The target was a bacterial 1,4-alpha-glucan branching enzyme.

Target sequence: MRMSSAETTTDHKKIKEWVEARGGTPTKVKGTGDSDEEGILRIDFGEPEDSLEPISWDAFFSVFEESRLAFLHQDKTGDGSTSRFFKFVKRDGQG

Starting minibinder sequence: QSLLNELQKELMEIITKLFPNFSSGSGSLYFKLPKSMSKKELKRRLYKEIKKYVKSKRLVSKNKLILILKNGDKITIRISKKRNVRILFREKQ

This is the structural model for those sequences.
Amino acid sequence: MRMSSAETTTDHKKIKEWVEARGGTPTKVKGTGDSDEEGILRIDFGEPEDSLEPISWDAFFSVFEESRLAFLHQDKTGDGSTSRFFKFVKRDGQG
Amino acid sequence: QSLLNELQKELMEIITKLFPNFSSGSGSLYFKLPKSMSKKELKRRLYKEIKKYVKSKRLVSKNKLILILKNGDKITIRISKKRNVRILFREKQ
């Protein structure tokens, strides 16, 4: 299985820069939509679900901190292309 | 790294090259299937990449495919009437 480096961060500036460099914008799931995966936050890379609501980065990070999340992200794929892979994970021991 | 994280990375590489506009959650991908690609062809391409890790495949309908991985994790692929595709990656309980 091909592995490429992935890093975890809670640094808001780093997360925003990572997302925006890839053309992403912060969103959340409206109401009681598909929020069964680690909360309601989503990143829109140009094709939002009907259930997504654009939000400010301030609102995004407010939820991120309240939920005690960390951002696992891959910068480059195994072949060196820019990766859009990320996952929200819970902080262990106050990351 | 979990098997689901690795498969999500691999499918994400394919999806990004095929459909540059999509949205993503912590275990979900969403994109529009262009009319130039059939639902069958999409399912074939995705399954091809992960077939060796799949324990069972259940084609619920032409619009929904459930894959149970050898480790018990689940991938669900749904396609709406408007050709909106959602892929869900779920760890076993």

All structures and outcomes described here came from computation, not from measurement in an assay.

Step 1 made the edit S24->T in a binder loop, where the serine shared a backbone hydrogen bond with target I43 and lay against target F86. Following this edit, the complex was predicted to be less stable, and the starting design remained the running best. The variant could not be placed reliably on the target. Threonine branches close to the backbone, so its extra methyl group may have crowded the pairing with I43.

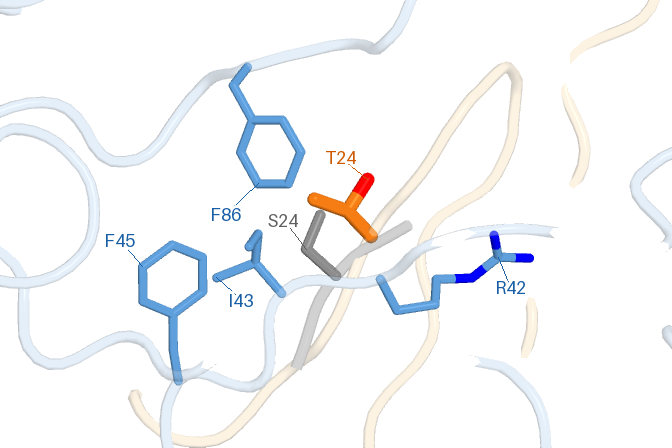
S24->T near target R42, I43, F45 and F86, with the old side chain gray, the new one orange and target residues blue. The close-ups each come from a single predicted structure, whose polar contacts are dashed; the discussion ignores those that don't recur across predictions.

Step 2 introduced F22->E in the same loop. The phenylalanine rested against target F45 and R84, and its backbone hydrogen-bonded to that of F45. Carrying this edit, the binder formed a far weaker predicted interaction than the running best. No dependable binding geometry emerged, but a short, charged side chain was probably a poor partner for the target's aromatic ring, even with an arginine nearby.

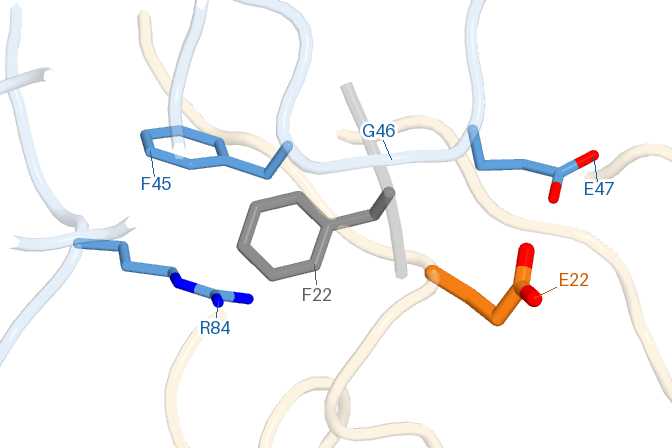
F22->E, overlaid on the earlier pose, with target F45, G46, E47 and R84.

Step 3 combined F22->Y, at the position touching target F45 and R84, with S23->P, which replaced a serine hydrogen-bonded to the backbone of target E47. The pair was predicted to be highly detrimental to binding relative to the running best. The new contacts were uncertain. Proline lacks a hydroxyl and restricts the backbone, while tyrosine adds a polar tip to the ring, and either could have disturbed the loop.

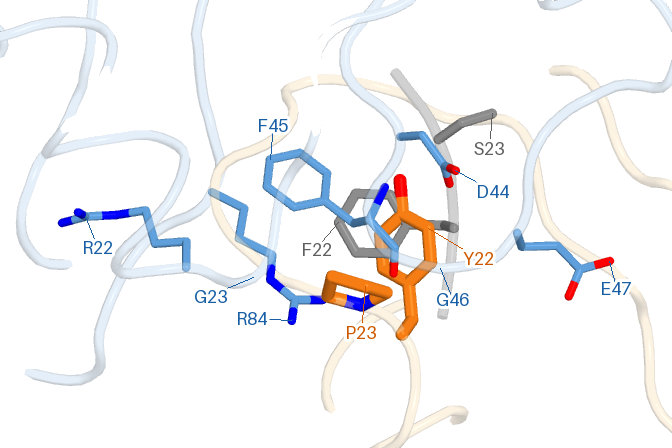
F22->Y and S23->P, overlaid on the earlier pose, with target D44, F45, G46, E47 and R84.

Step 4 paired S23->M with K32->R in the binder's first strand. Both original residues met target E47, the serine through a hydrogen bond and the lysine through packing. Against the running best, the computed outcome was negative for binding. The variant's position on the target was unresolved. Loss of the serine hydroxyl may have contributed, although the two edits could not be separated.

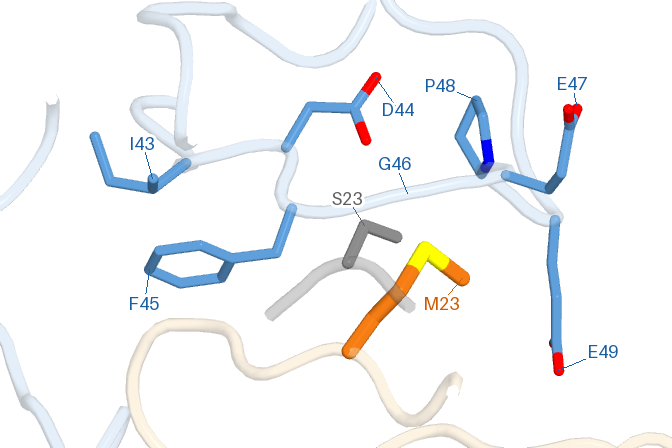
S23->M beside target D44, F45, E47 and E49.

Step 5 made two loop edits, N21->E and G25->V. The asparagine lay against target G46, while the glycine only grazed target L41, R42 and F86. Following these edits, the modelled complex was much less stable. It yielded no trustworthy contacts. Valine may not have fitted the space or backbone shape available to glycine, or glutamate may have been repelled by the acidic target loop.

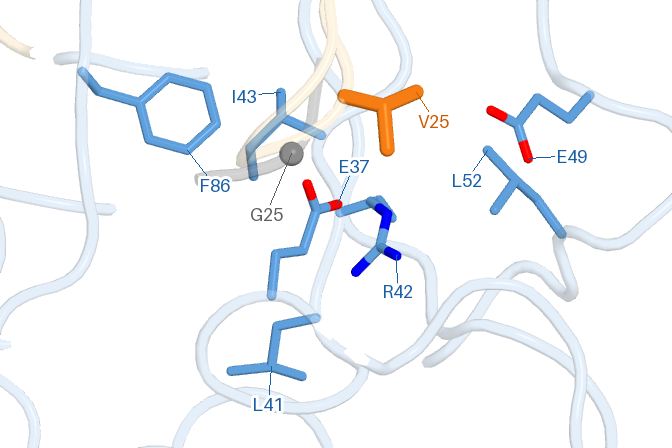
G25->V, overlaid on the earlier pose, with target L41, R42, I43 and F86.

Step 6 tested M12->I, in the binder's first helix, with S23->K. The methionine touched target R84 and F85, and the serine bonded to the backbone of target E47. With both edits, the predicted interaction roughly matched that of the running best, and neither was kept. Isoleucine retained the methionine's partners, and binder T16 gained contact with target R84. Lysine preserved the bond to E47, touched target E49 and L52, and formed a salt bridge with target D44. These added contacts brought no clear benefit, perhaps because immobilizing and desolvating a lysine carries a cost.

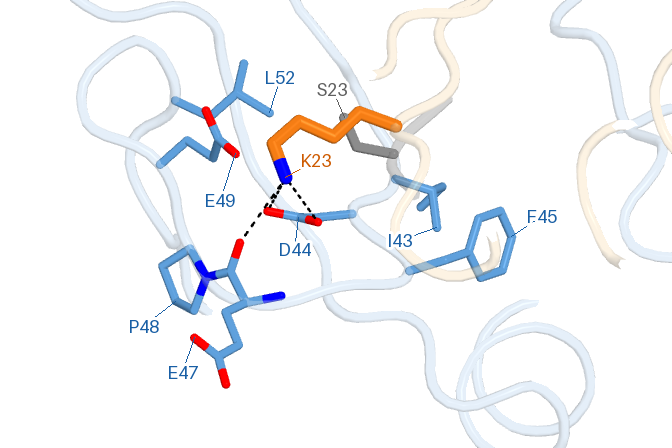
S23->K with target D44, E47, E49 and L52.

Step 7 introduced E13->Q at a helix position resting against target T77. Relative to the running best, the edit was expected to be detrimental to binding. No reliable arrangement of the complex was obtained. Because glutamine is similar in size, the lost charge probably mattered, though the contact with T77 did not explain why.

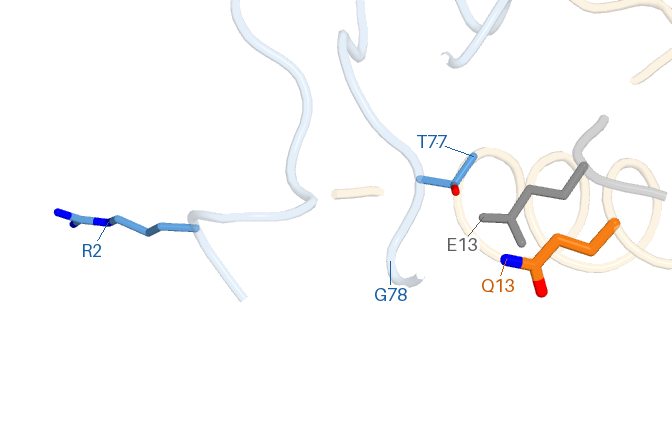
E13->Q near target R2, T77 and G78.

Step 8 made L7->D in the same helix, where the leucine had no consistent contact with the target. The computed effect on binding was negative compared with the running best. The variant's contacts could not be established. Aspartate is charged and forms helices poorly, so the cost may have arisen within the binder's own fold.

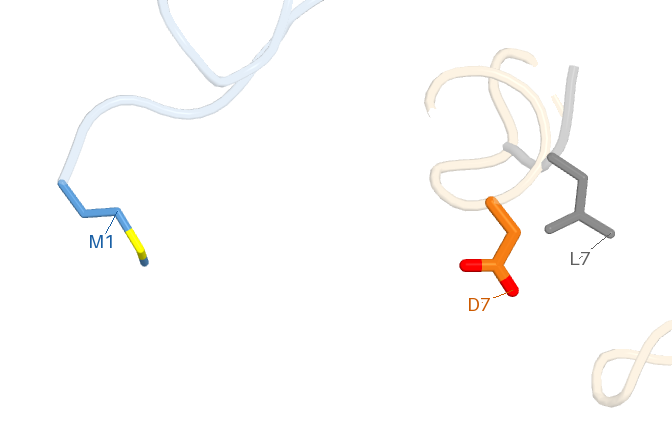
L7->D with target M1.

Step 9 combined L3->F in the first helix with F31->Y in the first strand. The leucine had no lasting target partner, and the phenylalanine only brushed target E47. After these edits, the complex was predicted to be much less stable. Its geometry was uncertain, and the sparse original contacts did not account for the loss. Either larger side chain might have disrupted packing inside the binder.

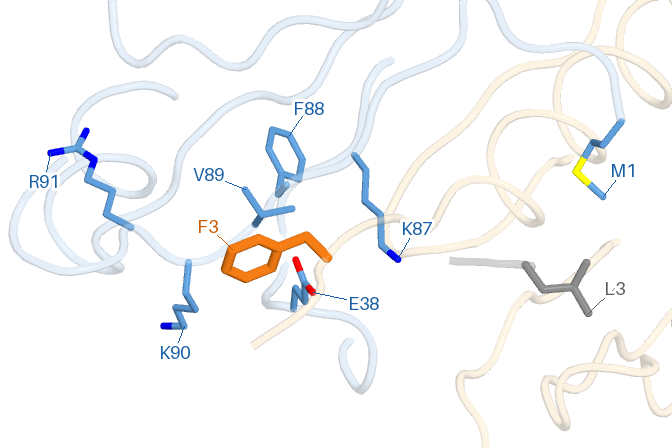
L3->F, overlaid on the earlier pose, with target M1, K87, F88 and V89.

Step 10 paired N21->K, at the loop position touching target G46, with L29->T, at a strand position without a regular target contact. Carrying these edits, the binder formed a far stronger predicted interaction and became the running best. The lysine lay against target G46 and E47, and the threonine lightly touched target R42. Binder Q8 gained packing and a hydrogen bond with target K87, and the backbone of binder S23 bonded to target R42, while binder S26 lost its hydrogen bond and packing with target F88. A positive charge plausibly suited the acidic target loop, consistent with the glutamate result in step 5, but neither edit was tested alone.

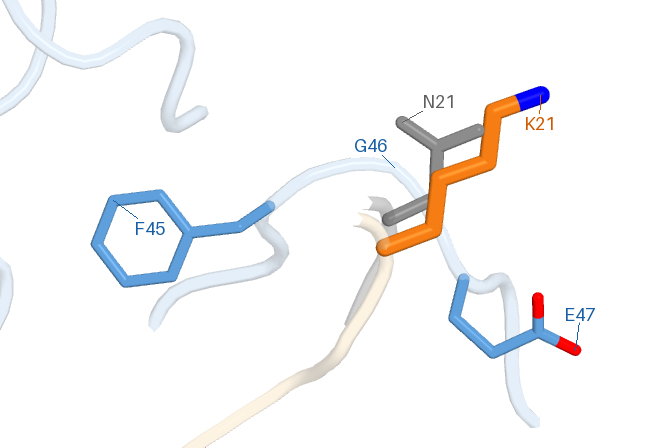
N21->K beside target F45, G46 and E47.

Step 11 added F22->M and Y30->H to this design. The phenylalanine contacted target F45 and R84, and the tyrosine lay against target E47 and E49. The pair was predicted to be beneficial for binding and was carried forward. Methionine kept both partners and the backbone bond to F45, suggesting that a flexible nonpolar chain could stand in for the ring. Histidine settled against target R42. Binder T16 met target R84, binder S23 exchanged a hydrogen bond with target E49 for bonding and packing with E47, and binder K21 lost its E47 contact. Binder R86 also no longer sat close to the like-charged target R42. The gain may have come from this wider rearrangement and could not be assigned to either edit.

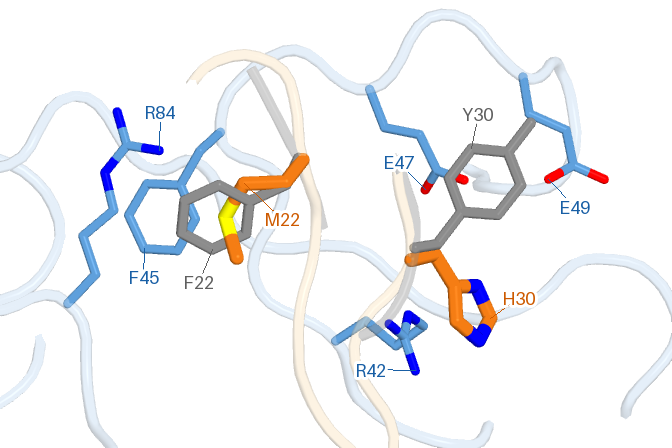
F22->M and Y30->H with target R42, F45, E47, E49 and R84.

Step 12 tested K9->R with P20->L. The helix lysine touched target Q74 and F85 and hydrogen-bonded to the backbone of target S4, while the proline's backbone bonded to target R84. Against the running best, the computed outcome was strongly negative for binding. The binder adopted a different pose in which neither new residue held a consistent target contact. Proline's rigidity may have been needed to set the loop's path, or arginine's broader tip may have fitted poorly.

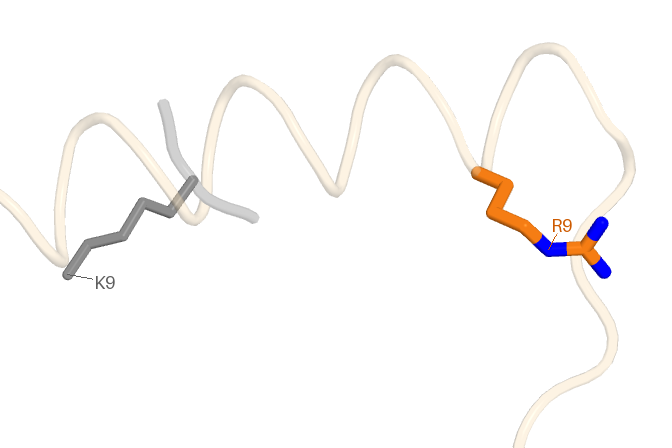
K9->R, with the earlier binder overlaid on the variant's pose and no target residue near enough to draw.

Step 13 made T16->I, where the threonine rested against target R84. Following this edit, the modelled complex was far less stable. The isoleucine's contacts could not be determined. A small polar side chain probably suited the space beside the arginine better than a bulkier, wholly nonpolar one.

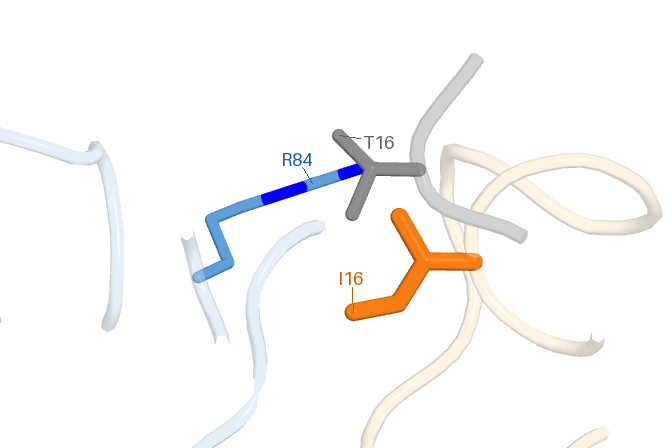
T16->I next to target R84.

Step 14 combined S26->G in the loop with N84->L in the binder's fifth strand. The serine made only glancing contact with target I40, L41 and F88, and the asparagine touched target E49. With these edits, the binder's predicted interaction was much weaker than that of the running best. No well-defined complex resulted. Glycine may have loosened the loop, or leucine may have been an unsuitable neighbor for the charged E49.

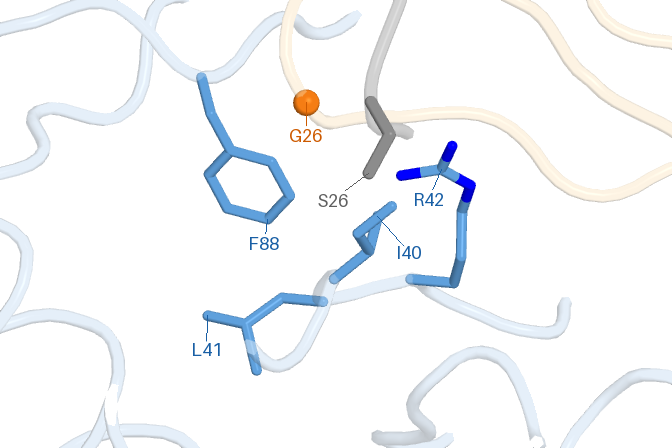
S26->G near target I40, L41, R42 and F88.

Step 15 paired S23->Q with the reversion H30->Y. The serine hydrogen-bonded to target R42 and E47, and the histidine lay against R42. Relative to the running best, the edits were expected to be highly detrimental to binding. The variant could not be positioned with confidence. Larger side chains might have upset the arrangement around R42, but size alone was an incomplete explanation, since K23 and Y30 had been tolerated together in step 6.

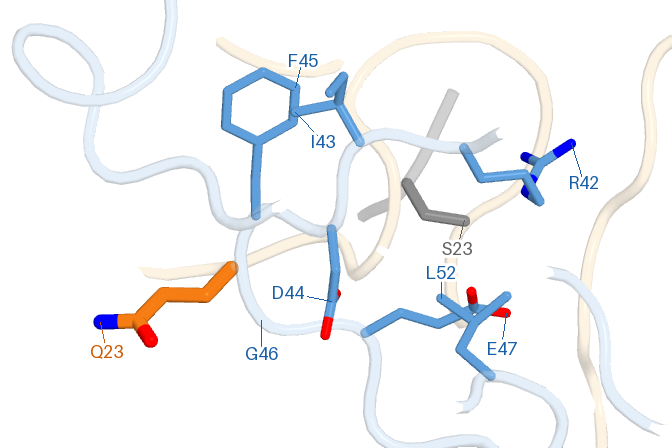
S23->Q, overlaid on the earlier pose, with target R42, D44, E47 and L52.

Step 16 introduced Q8->M in the first helix, where the glutamine touched target F85 and hydrogen-bonded to target K87. The computed outcome was positive for binding, and the variant became the running best. Methionine kept the F85 contact and gave up the hydrogen bond. Nonpolar packing against the aromatic ring was probably worth more than a polar bond for which water could compete.

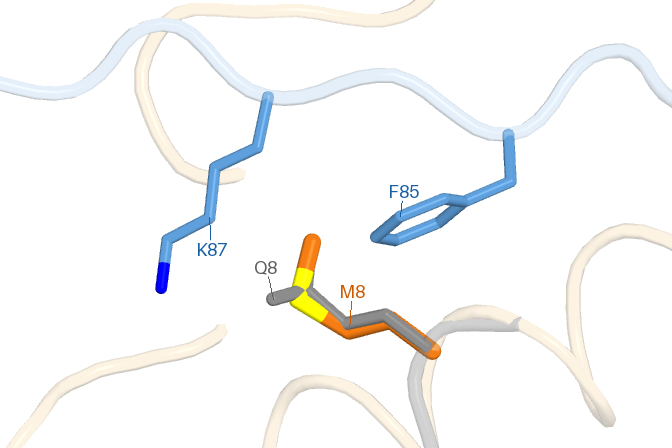
Q8->M with target F85 and K87.

Step 17 made K9->Y at the neighboring position, whose lysine lay along target Q74 and F85. Following this edit, the complex was predicted to be much less stable. Tyrosine kept both contacts and also reached target S4, but binder M22 lost its contact with target R84. The contacts did not clearly explain so large an effect, although the rigid ring may have shifted the binder, or the lysine's charge may have mattered.

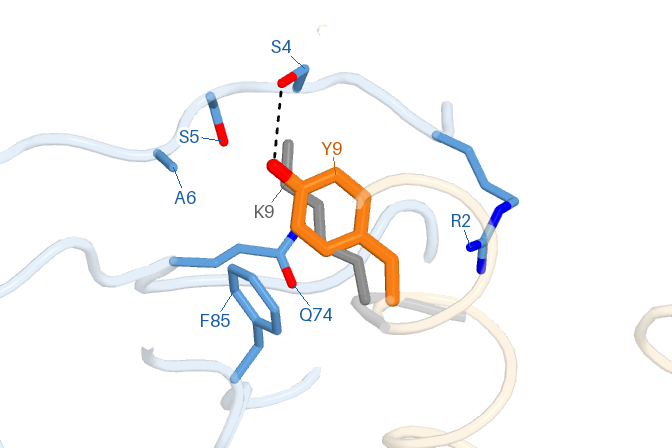
K9->Y near target S4, Q74 and F85.

Step 18 combined T16->K and K21->Y, replacing residues that touched target R84 and G46, respectively. Carrying both, the binder formed a far weaker modelled interaction than the running best. Its placement was unreliable. The new lysine may have crowded or repelled target R84, while the tyrosine removed a positive charge from beside the acidic target loop, and either could have been responsible.

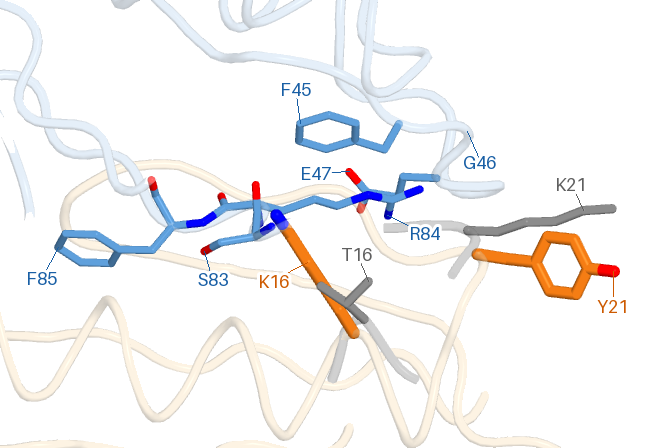
T16->K and K21->Y, overlaid on the earlier pose, with target G46, E47, R84 and F85.

The best design overall came from step 16 and carried Q8->M, N21->K, F22->M, L29->T and Y30->H. It was predicted to bind far better than the starting design, with a confidently modelled interface.

Final sequence: QSLLNELMKELMEIITKLFPKMSSGSGSTHFKLPKSMSKKELKRRLYKEIKKYVKSKRLVSKNKLILILKNGDKITIRISKKRNVRILFREKQ

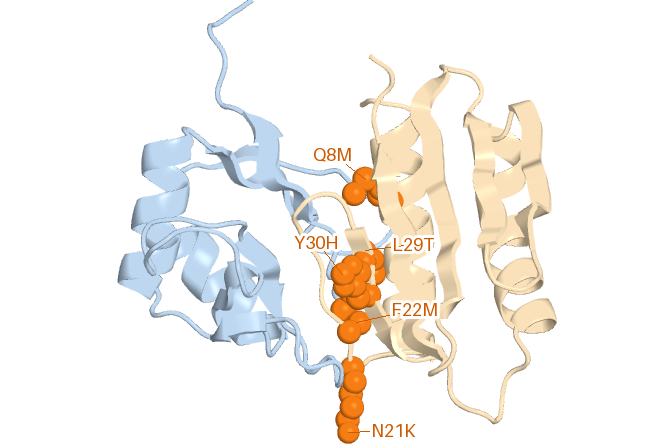
The whole final complex, with the target pale blue, the binder pale orange and side chains that differ from the start as orange spheres.

Overall, the predictions favored a binder that covered target R84 and F85 with a helix and paired a loop with the backbone of target I43 and F45. On the helix, binder N5, M8, K9 and M12 surrounded target F85. Methionine in place of glutamine at position 8 was the only gain traced to a single edit, and isoleucine appeared tolerable at 12. Lysine was preferred at 9, glutamate at 13 and the small, polar threonine at 16. Salt bridges joined binder K17, R86 and E91 to target D79, E49 and K87, respectively, although these positions were never edited.

In the binder loop, the favored pattern was proline at 20, a positive residue at 21, a nonpolar side chain at 22 against target F45, and small residues from 23 to 26, although lysine was accommodated at 23 in one variant. Binder S23, G25, S28 and H30 together engaged target R42. Most of these preferences rested on paired edits and remained tentative. The predictions argued most directly against a negative charge at binder position 22, branching at 24, a bulkier nonpolar residue at 16, an aromatic ring at 9, and aspartate at 7, even though that position made no steady contact with the target.